A helical surface that mixes hydrocarbon with charge poses an awkward problem: a binder has to cover isoleucine, leucine and alanine while accommodating the arginine, lysine and aspartate beside them. The target here, a DUF2383 domain-containing protein from unclassified Thermoplasmatales, offered such a surface to a 113-residue nanobody. All structures and changes in binding described here were computed, and none was measured.

Target sequence: MTTLDNSIVFKHVLDALIDISSRKTTLGHAVSTMNHIIKQLEDKYDFLKHVEVNDTRFIEQDESVSVMRDLNNIKSNRLGDALYDIIRTMNIALGKDAGYFFIKELKNNLQDNYITSFEDMGLDLGLMQLEHEIKELTKKIQK

Starting nanobody: QVQLQESGGGLVQPGGSLRLSCAASGTDRLLIYMGWYRQAPGKERELVASIVLAFLANYAESVEGRFTISRDNVKNTLYLQMNSLKPEDTAMYYCRDEETESWGQGTQVTVSS

A model of the two together, with the target as the first chain:
């Protein structure tokens, strides 16, 4: 099994997040929200300063996210912790626009392309979606 | 288990200011979504303000323009700056982590002439 560069995996997860979020809101809103999240998390994850998120409407690029190869030097579990926080924050920040299955949609968008990388990162999108569903069920039971 | 402890309450004259703090402990996890609630005697507990990380804030209409929610993501500390205080702001103020639905013990704010 060939191991993918973690910087590539990290980039593709953020690209997928932008793609899904832009369909639910707008590209501009998705990029702006992601930029705020990244900047806020730099205090905890210094390596995020090497991640750029740009609005492709004003730049001749196909993809919003640029990630430096320096992320390949970061331990997989640290990258996983950052992705966990970014995904949760995006889901919360979009509010009702994210929808009930936001994390499931992310998982489906990425398909099975990164199973080994996600295992190394300690990132389980299926579990994250299940945790969200349990929280929502608990809210409906409480009156 | 997340533990939340409020401080900074007290007695203040109308028009005065207070700054509430909420310290989080018992977790290494970043608390992404937090809020301030208040409960006046004989009333239901109500949301005052909430914030995602340190950038996306929401306020109850009754406090907008007078209160400012903020937080330090590194310390997991939540703040509420309360200006132009009115007697109707008198209540027990509670910090909440919205994801775990954990509550602090509360800090009393009393605004009276």
């Amino acid at each position: 099994m060939t191991t993918l560069d973690n910087s590539i995996v990290f980039k593709h997860v953020l690209d997928a997040l932008i793609d899904i979020s832009s369909r639910k809101t707008t590209l501009g809103h998705a990029v702006s929200t992601m930029n705020h999240i990244i900047k806020q998390l730099e205090d905890k994850y210094d390596f995020l300063k090497h991640v750029e998120v740009n609005d492709t409407r004003f730049i001749e690029q196909d993809e919003s996210v640029s990630v430096m190869r320096d992320l390949n030097n970061i331990k997989s579990n640290r990258l996983g912790d950052a992705l966990y926080d970014i995904i949760r924050t995006m889901n919360i920040a979009l509010g009702k626009d994210a929808g009930y299955f936001f994390i499931k949609e992310l998982k489906n968008n990425l398909q099975d392309n990164y199973i080994t990388s996600f295992e190394d990162m300690g990132l389980d999108l299926g579990l994250m979606q299940l945790e969200h569903e349990i929280k929502e069920l608990t809210k409906k039971i409480q009156k | 288990q997340v533990q939340l402890q409020e401080s900074g309450g007290g007695l203040v004259q109308p028009g005065g200011s207070l700054r509430l703090s909420c310290a989080a402990s018992g977790t290494d996890r970043l608390l992404i979504y937090m809020g301030w609630y208040r409960q006046a005697p004989g009333k239901e507990r109500e949301l005052v303000a909430s914030i995602v990380l340190a950038f996306l804030a929401n306020y109850a209409e009754s406090v907008e323009g007078r209160f400012t929610i903020s937080r330090d993501n590194v310390k997991n500390t939540l703040y509420l700056q309360m200006n132009s205080l009115k007697p109707e702001d008198t209540a027990m103020y509670y910090c909440r982590d919205e994801e775990t639905e954990s509550w602090g013990q509360g800090t009393q704010v009393t605004v009276s002439s």

Numbering ran sequentially along each chain, without an antibody scheme. Each trial made substitutions in the template, the best nanobody so far, which was initially the starting design.

Trial 1, Val52Gly + Phe55Leu, gave a large predicted loss. In the binder's CDR2 loop, Val52 had rested on target Ile92, and Phe55 on target His36, Ile37 and Gln40. The variant could not be placed reliably. Both substitutions removed nonpolar surface, which may have left these helices poorly covered.

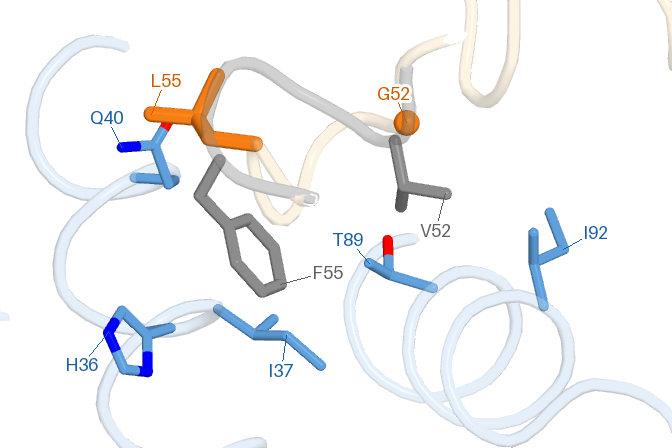
Val52Gly + Phe55Leu laid onto the template's pose near target His36, Ile37, Gln40 and Ile92, with old side chains gray, new ones orange and target residues blue. The close-ups each come from a single predicted structure, whose polar contacts are dashed; the text goes by what most predictions agree on, which may be fewer bonds.

In trial 2, Asp28Trp + Phe55Ser was predicted to weaken binding severely. Asp28, in CDR1, had only grazed target Lys44, so losing the Phe55 ring seemed the likelier cause, although there was no dependable model of the complex to check.

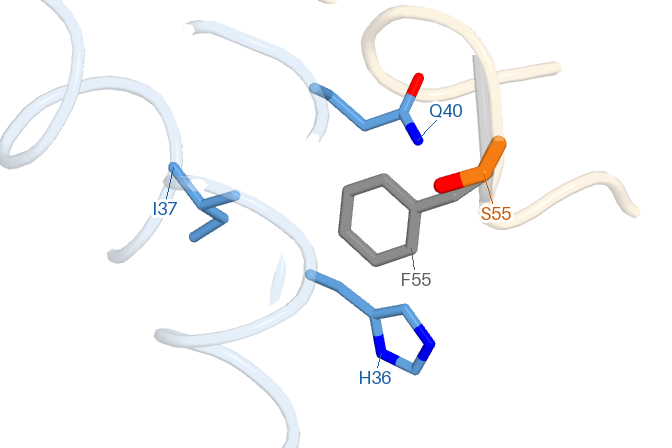
Phe55Ser beside target His36, Ile37 and Gln40.

Trial 3 tested Ile32Tyr + Leu56Thr, and the predicted effect was strongly negative. CDR1's Ile32 had lain against target Asp85, Arg88 and Thr89, and CDR2's Leu56 against target Ala93. The new binding position was uncertain, but tyrosine may have been too bulky, or threonine too short and polar.

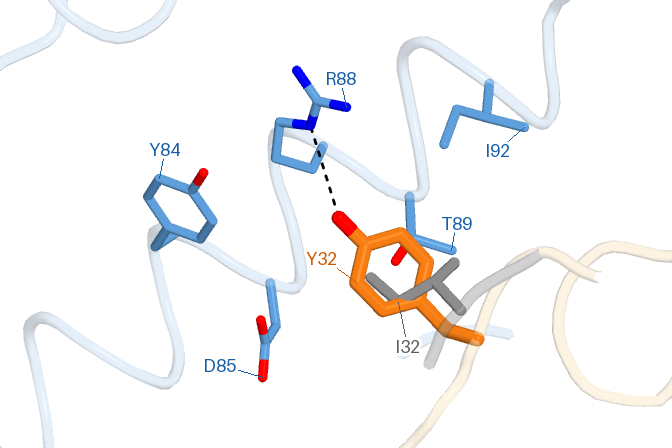
Ile32Tyr among target Asp85, Arg88 and Thr89.

Ile32Leu + Ala54Gln, in trial 4, brought a large predicted loss. Ala54 in CDR2 had hydrogen-bonded to target Gln40 through its backbone, an interaction that needs no long side chain. No trustworthy complex emerged, and crowding by glutamine could not be separated from altered branching at binder position 32.

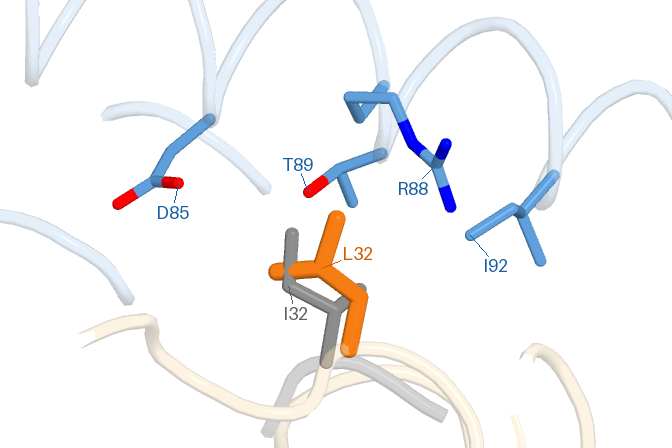
Ile32Leu with target Asp85, Arg88, Thr89 and Ile92.

Trial 5, Ala54Ile + Glu99Gln, was predicted to weaken binding greatly. Glu99 in CDR3 had formed a salt bridge with target Arg88 and leaned on target Ile92. Glutamine removed the charge, while isoleucine may have crowded the backbone bond to target Gln40. The variant's placement was too doubtful to confirm either explanation.

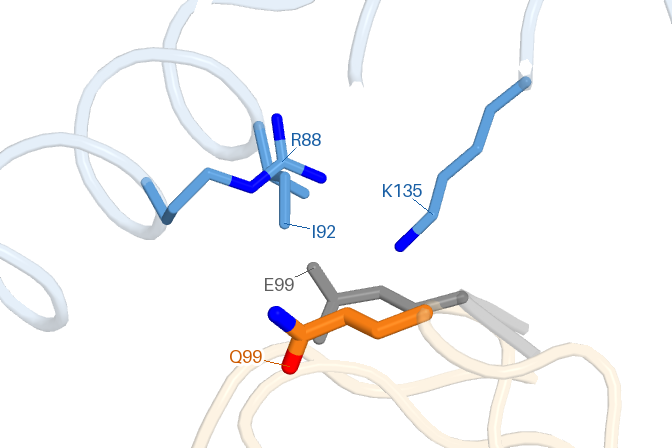
Glu99Gln near target Arg88, Ile92 and Lys135.

For trial 6, Ile32Leu + Leu56Ala, the predicted loss was large. Leu32 kept target Asp85 but lost Arg88 and Thr89, and Ala56 no longer reached target Ala93. Binder Leu53 picked up target Ile37, but Leu30 lost its backbone hydrogen bond to target Arg88, and Glu99 left target Ile92. Even these conservative substitutions apparently disturbed neighboring contacts.

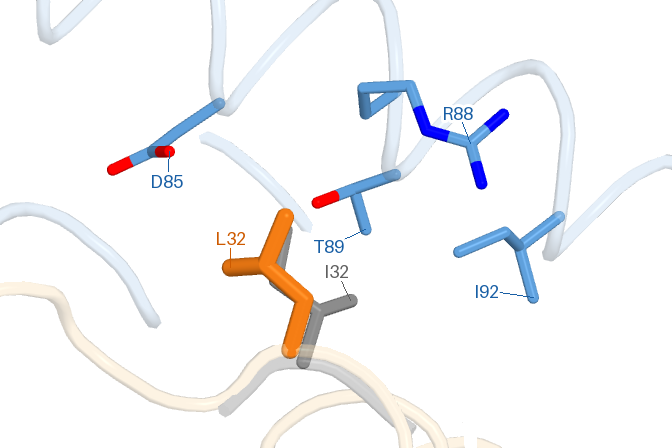
Ile32Leu facing target Asp85, Arg88 and Thr89.

Trial 7, Tyr33Leu + Asn58Lys, left predicted binding about the same and was not carried forward. In CDR1, leucine covered target Ile92 as tyrosine had, suggesting that nonpolar surface sufficed there. Position 58 in CDR2 made no lasting contact with either side chain.

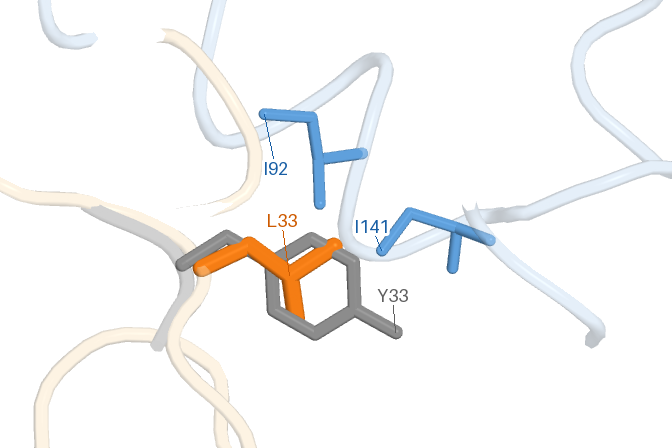
Tyr33Leu beside target Ile92 and Ile141.

Trial 8, Ile32Val + Glu101Asp, produced a predicted gain and became the template. Val32 retained target Arg88 while giving up Asp85 and Thr89, and CDR3's position 101 merely exchanged a glancing contact with target Lys139 for one with Gln142. Binder Leu53 gained target Ile37, and Glu98 gained a backbone hydrogen bond to target Lys135. Valine keeps isoleucine's beta branch in a smaller volume, which perhaps let the loops settle, though neither substitution was tested alone.

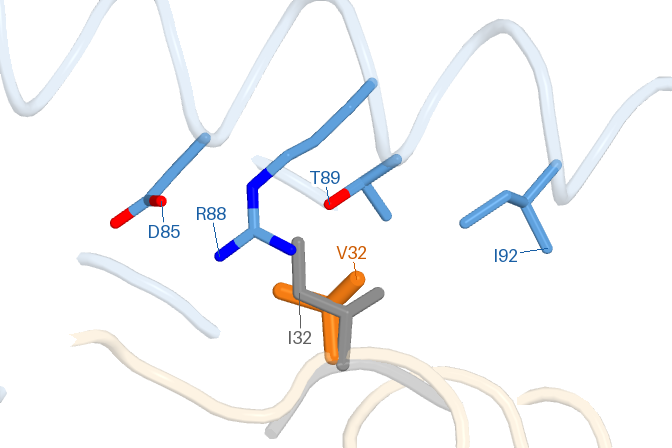
Ile32Val among target Asp85, Arg88, Thr89 and Ile92.

In trial 9, Tyr33Arg + Phe55Tyr had a strongly negative predicted effect. Arg33 still touched target Ile92 and added a hydrogen bond to its backbone, while Tyr55 kept target His36 and Gln40 but lost Ile37. Binder Leu56 also parted from target Ala93, and Glu98 from target Lys135. Placing a charge or a hydroxyl against nonpolar surface may have cost more than the new bond repaid.

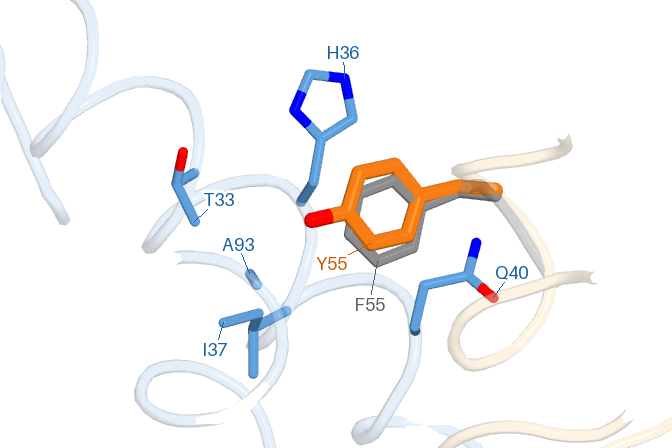
Phe55Tyr near target His36, Ile37, Gln40 and Ala93.

Trial 10 paired Leu53Gln + Asp101Ser, for a large predicted loss. Leu53 in CDR2 had nestled among target Ile37, Gln40, Leu41 and Thr89, whereas Asp101 was peripheral. No convincing complex was found, and a polar amide in that largely hydrophobic niche was the more plausible cause.

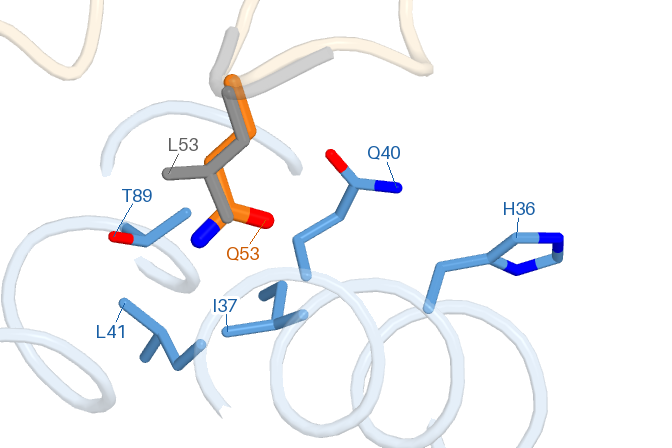
Leu53Gln among target Ile37, Gln40, Leu41 and Thr89.

With Arg29Pro + Glu98Ile in trial 11, predicted binding hardly changed, and the template stood. In CDR1, proline gave up arginine's hydrogen bond to target Tyr84 and its packing against Tyr84 and Arg88, but also removed a positive charge near Arg88. In CDR3, Ile98 lost the backbone bond to target Lys135, which instead formed a salt bridge with binder Glu99. These exchanges may have cancelled out.

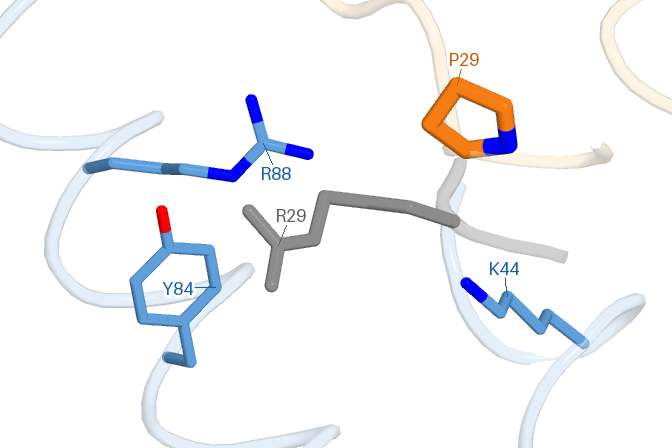
Arg29Pro with target Lys44, Tyr84 and Arg88.

Trial 12, Leu30Lys + Val32Tyr, was predicted to weaken binding sharply. Leu30 in CDR1 had touched target Asp85 and bonded through its backbone to target Arg88, on which Val32 rested. The variant had no reliable placement. Lysine may have been repelled by nearby positive charges, or tyrosine may have lacked room.

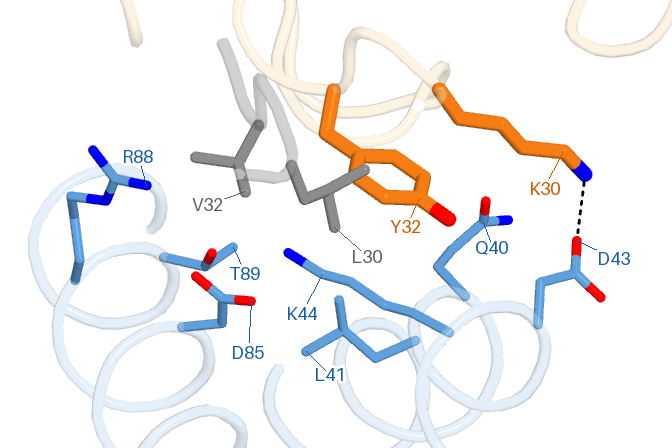
Leu30Lys + Val32Tyr near target Lys44, Asp85, Arg88 and Thr89.

The predicted effect of trial 13, Tyr33Leu + Glu99Trp, was roughly neutral, so neither substitution was kept. Leu33 again covered target Ile92. Trp99 gave up the salt bridge but spread across target Arg88, Glu131 and Lys135, with a backbone hydrogen bond to Lys135. Broad packing apparently could compensate for the missing charge pair.

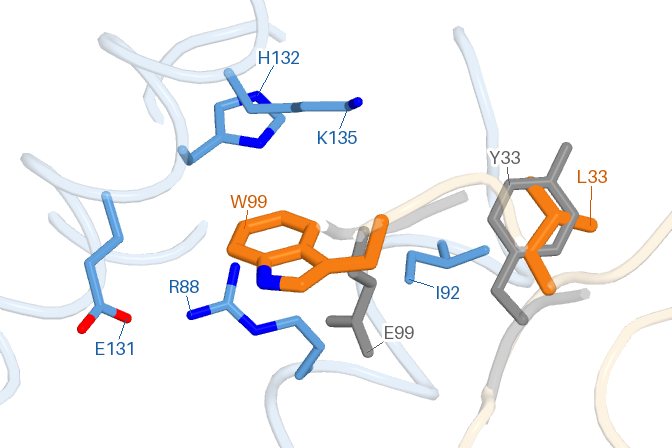
Tyr33Leu + Glu99Trp beside target Arg88, Ile92, Glu131 and Lys135.

In trial 14, Ala54Gly + Phe55Trp was predicted to strengthen binding, and both substitutions entered the template. Gly54 preserved the backbone bond to target Gln40. Trp55 lost target Ile37 but kept His36 and Gln40 and extended to Thr33 and Ala93, while binder framework residue Asn73 added a hydrogen bond to the backbone of target Gln40. The larger ring may have spanned the helices better, with glycine lending room or flexibility, but their contributions were not separated.

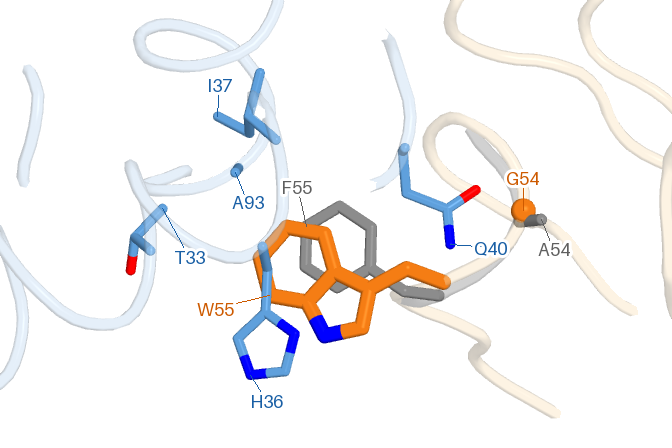
Ala54Gly + Phe55Trp with target Thr33, His36, Gln40 and Ala93.

Trial 15, Leu30Phe + Leu53Ile, gave a predicted loss. Phe30 traded target Asp85 for Leu41, keeping Lys44 and the backbone bond to Arg88, and Ile53 retained all of leucine's partners. Binder Trp55 lost target Ala93, while Val52 gained target Ile92. These modest shifts did not clearly explain the result.

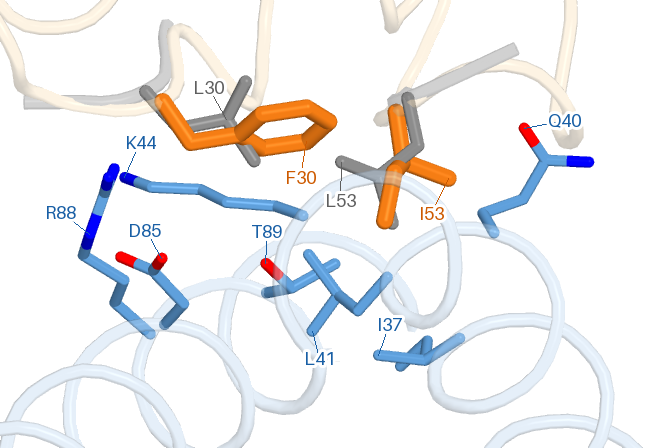
Leu30Phe + Leu53Ile among target Ile37, Leu41, Lys44, Asp85 and Arg88.

Trial 16, Asp28Tyr + Glu99Ser, resulted in a large predicted loss. Tyr28 stayed at the fringe of the interface. Ser99 hydrogen-bonded to target Arg88 but lost glutamate's salt bridge and its packing against target Arg88 and Ile92. Binder Leu30 and Val32 also lost their hold on Arg88, suggesting that serine was too small to help keep that arginine in place.

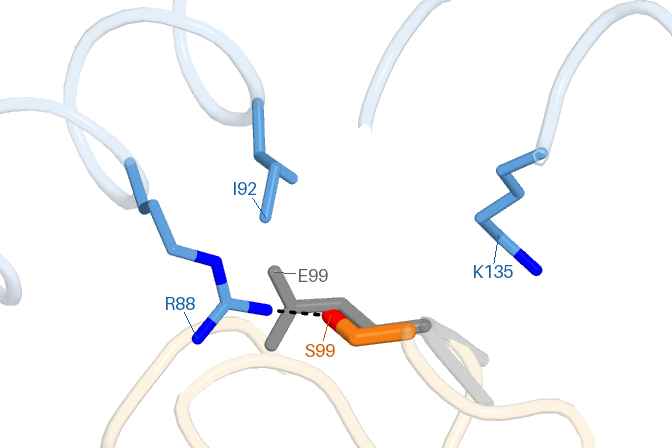
Glu99Ser near target Arg88, Ile92 and Lys135.

The best design overall came from trial 14 and carried Ile32Val + Ala54Gly + Phe55Trp + Glu101Asp. It was predicted to bind better than the start, with moderate confidence in its modelled interface.

Final nanobody: QVQLQESGGGLVQPGGSLRLSCAASGTDRLLVYMGWYRQAPGKERELVASIVLGWLANYAESVEGRFTISRDNVKNTLYLQMNSLKPEDTAMYYCRDEETDSWGQGTQVTVSS

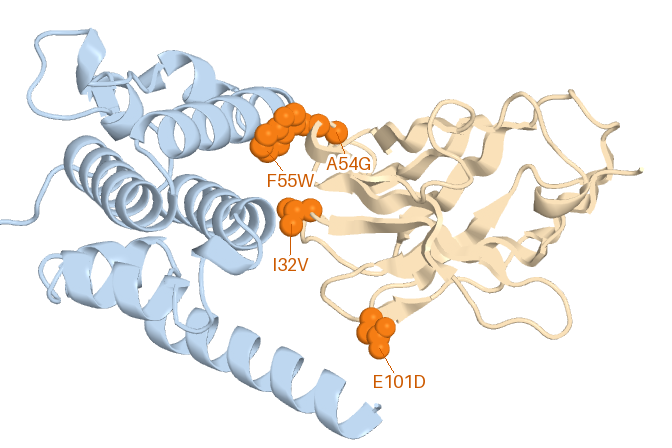
The whole final complex, with the target pale blue, the binder pale orange and the side chains that differ from the start as orange spheres.

Because substitutions came in pairs, preferences at single positions remained inferences. In CDR2, the predictions favored a nonpolar surface across the target's helices: Leu53 against target Ile37, Leu41 and Thr89, a large aromatic at 55, preferably tryptophan, and Leu56 over target Ala93. They favored glycine or alanine at binder position 54, whose backbone joined framework Asn73 in hydrogen-bonding to target Gln40. Around target Arg88, they favored binder Leu30 with its backbone bond, a compact beta-branched residue at 32, and glutamate at 99, where tryptophan was also tolerated. Tyrosine or leucine at binder position 33 served to cover target Ile92.

The predictions disfavored binders with lysine or phenylalanine at 30, leucine or tyrosine at 32, arginine at 33, glutamine or isoleucine at 53 or 54, leucine, serine or tyrosine at 55, shorter side chains at 56, and glutamine or serine at 99.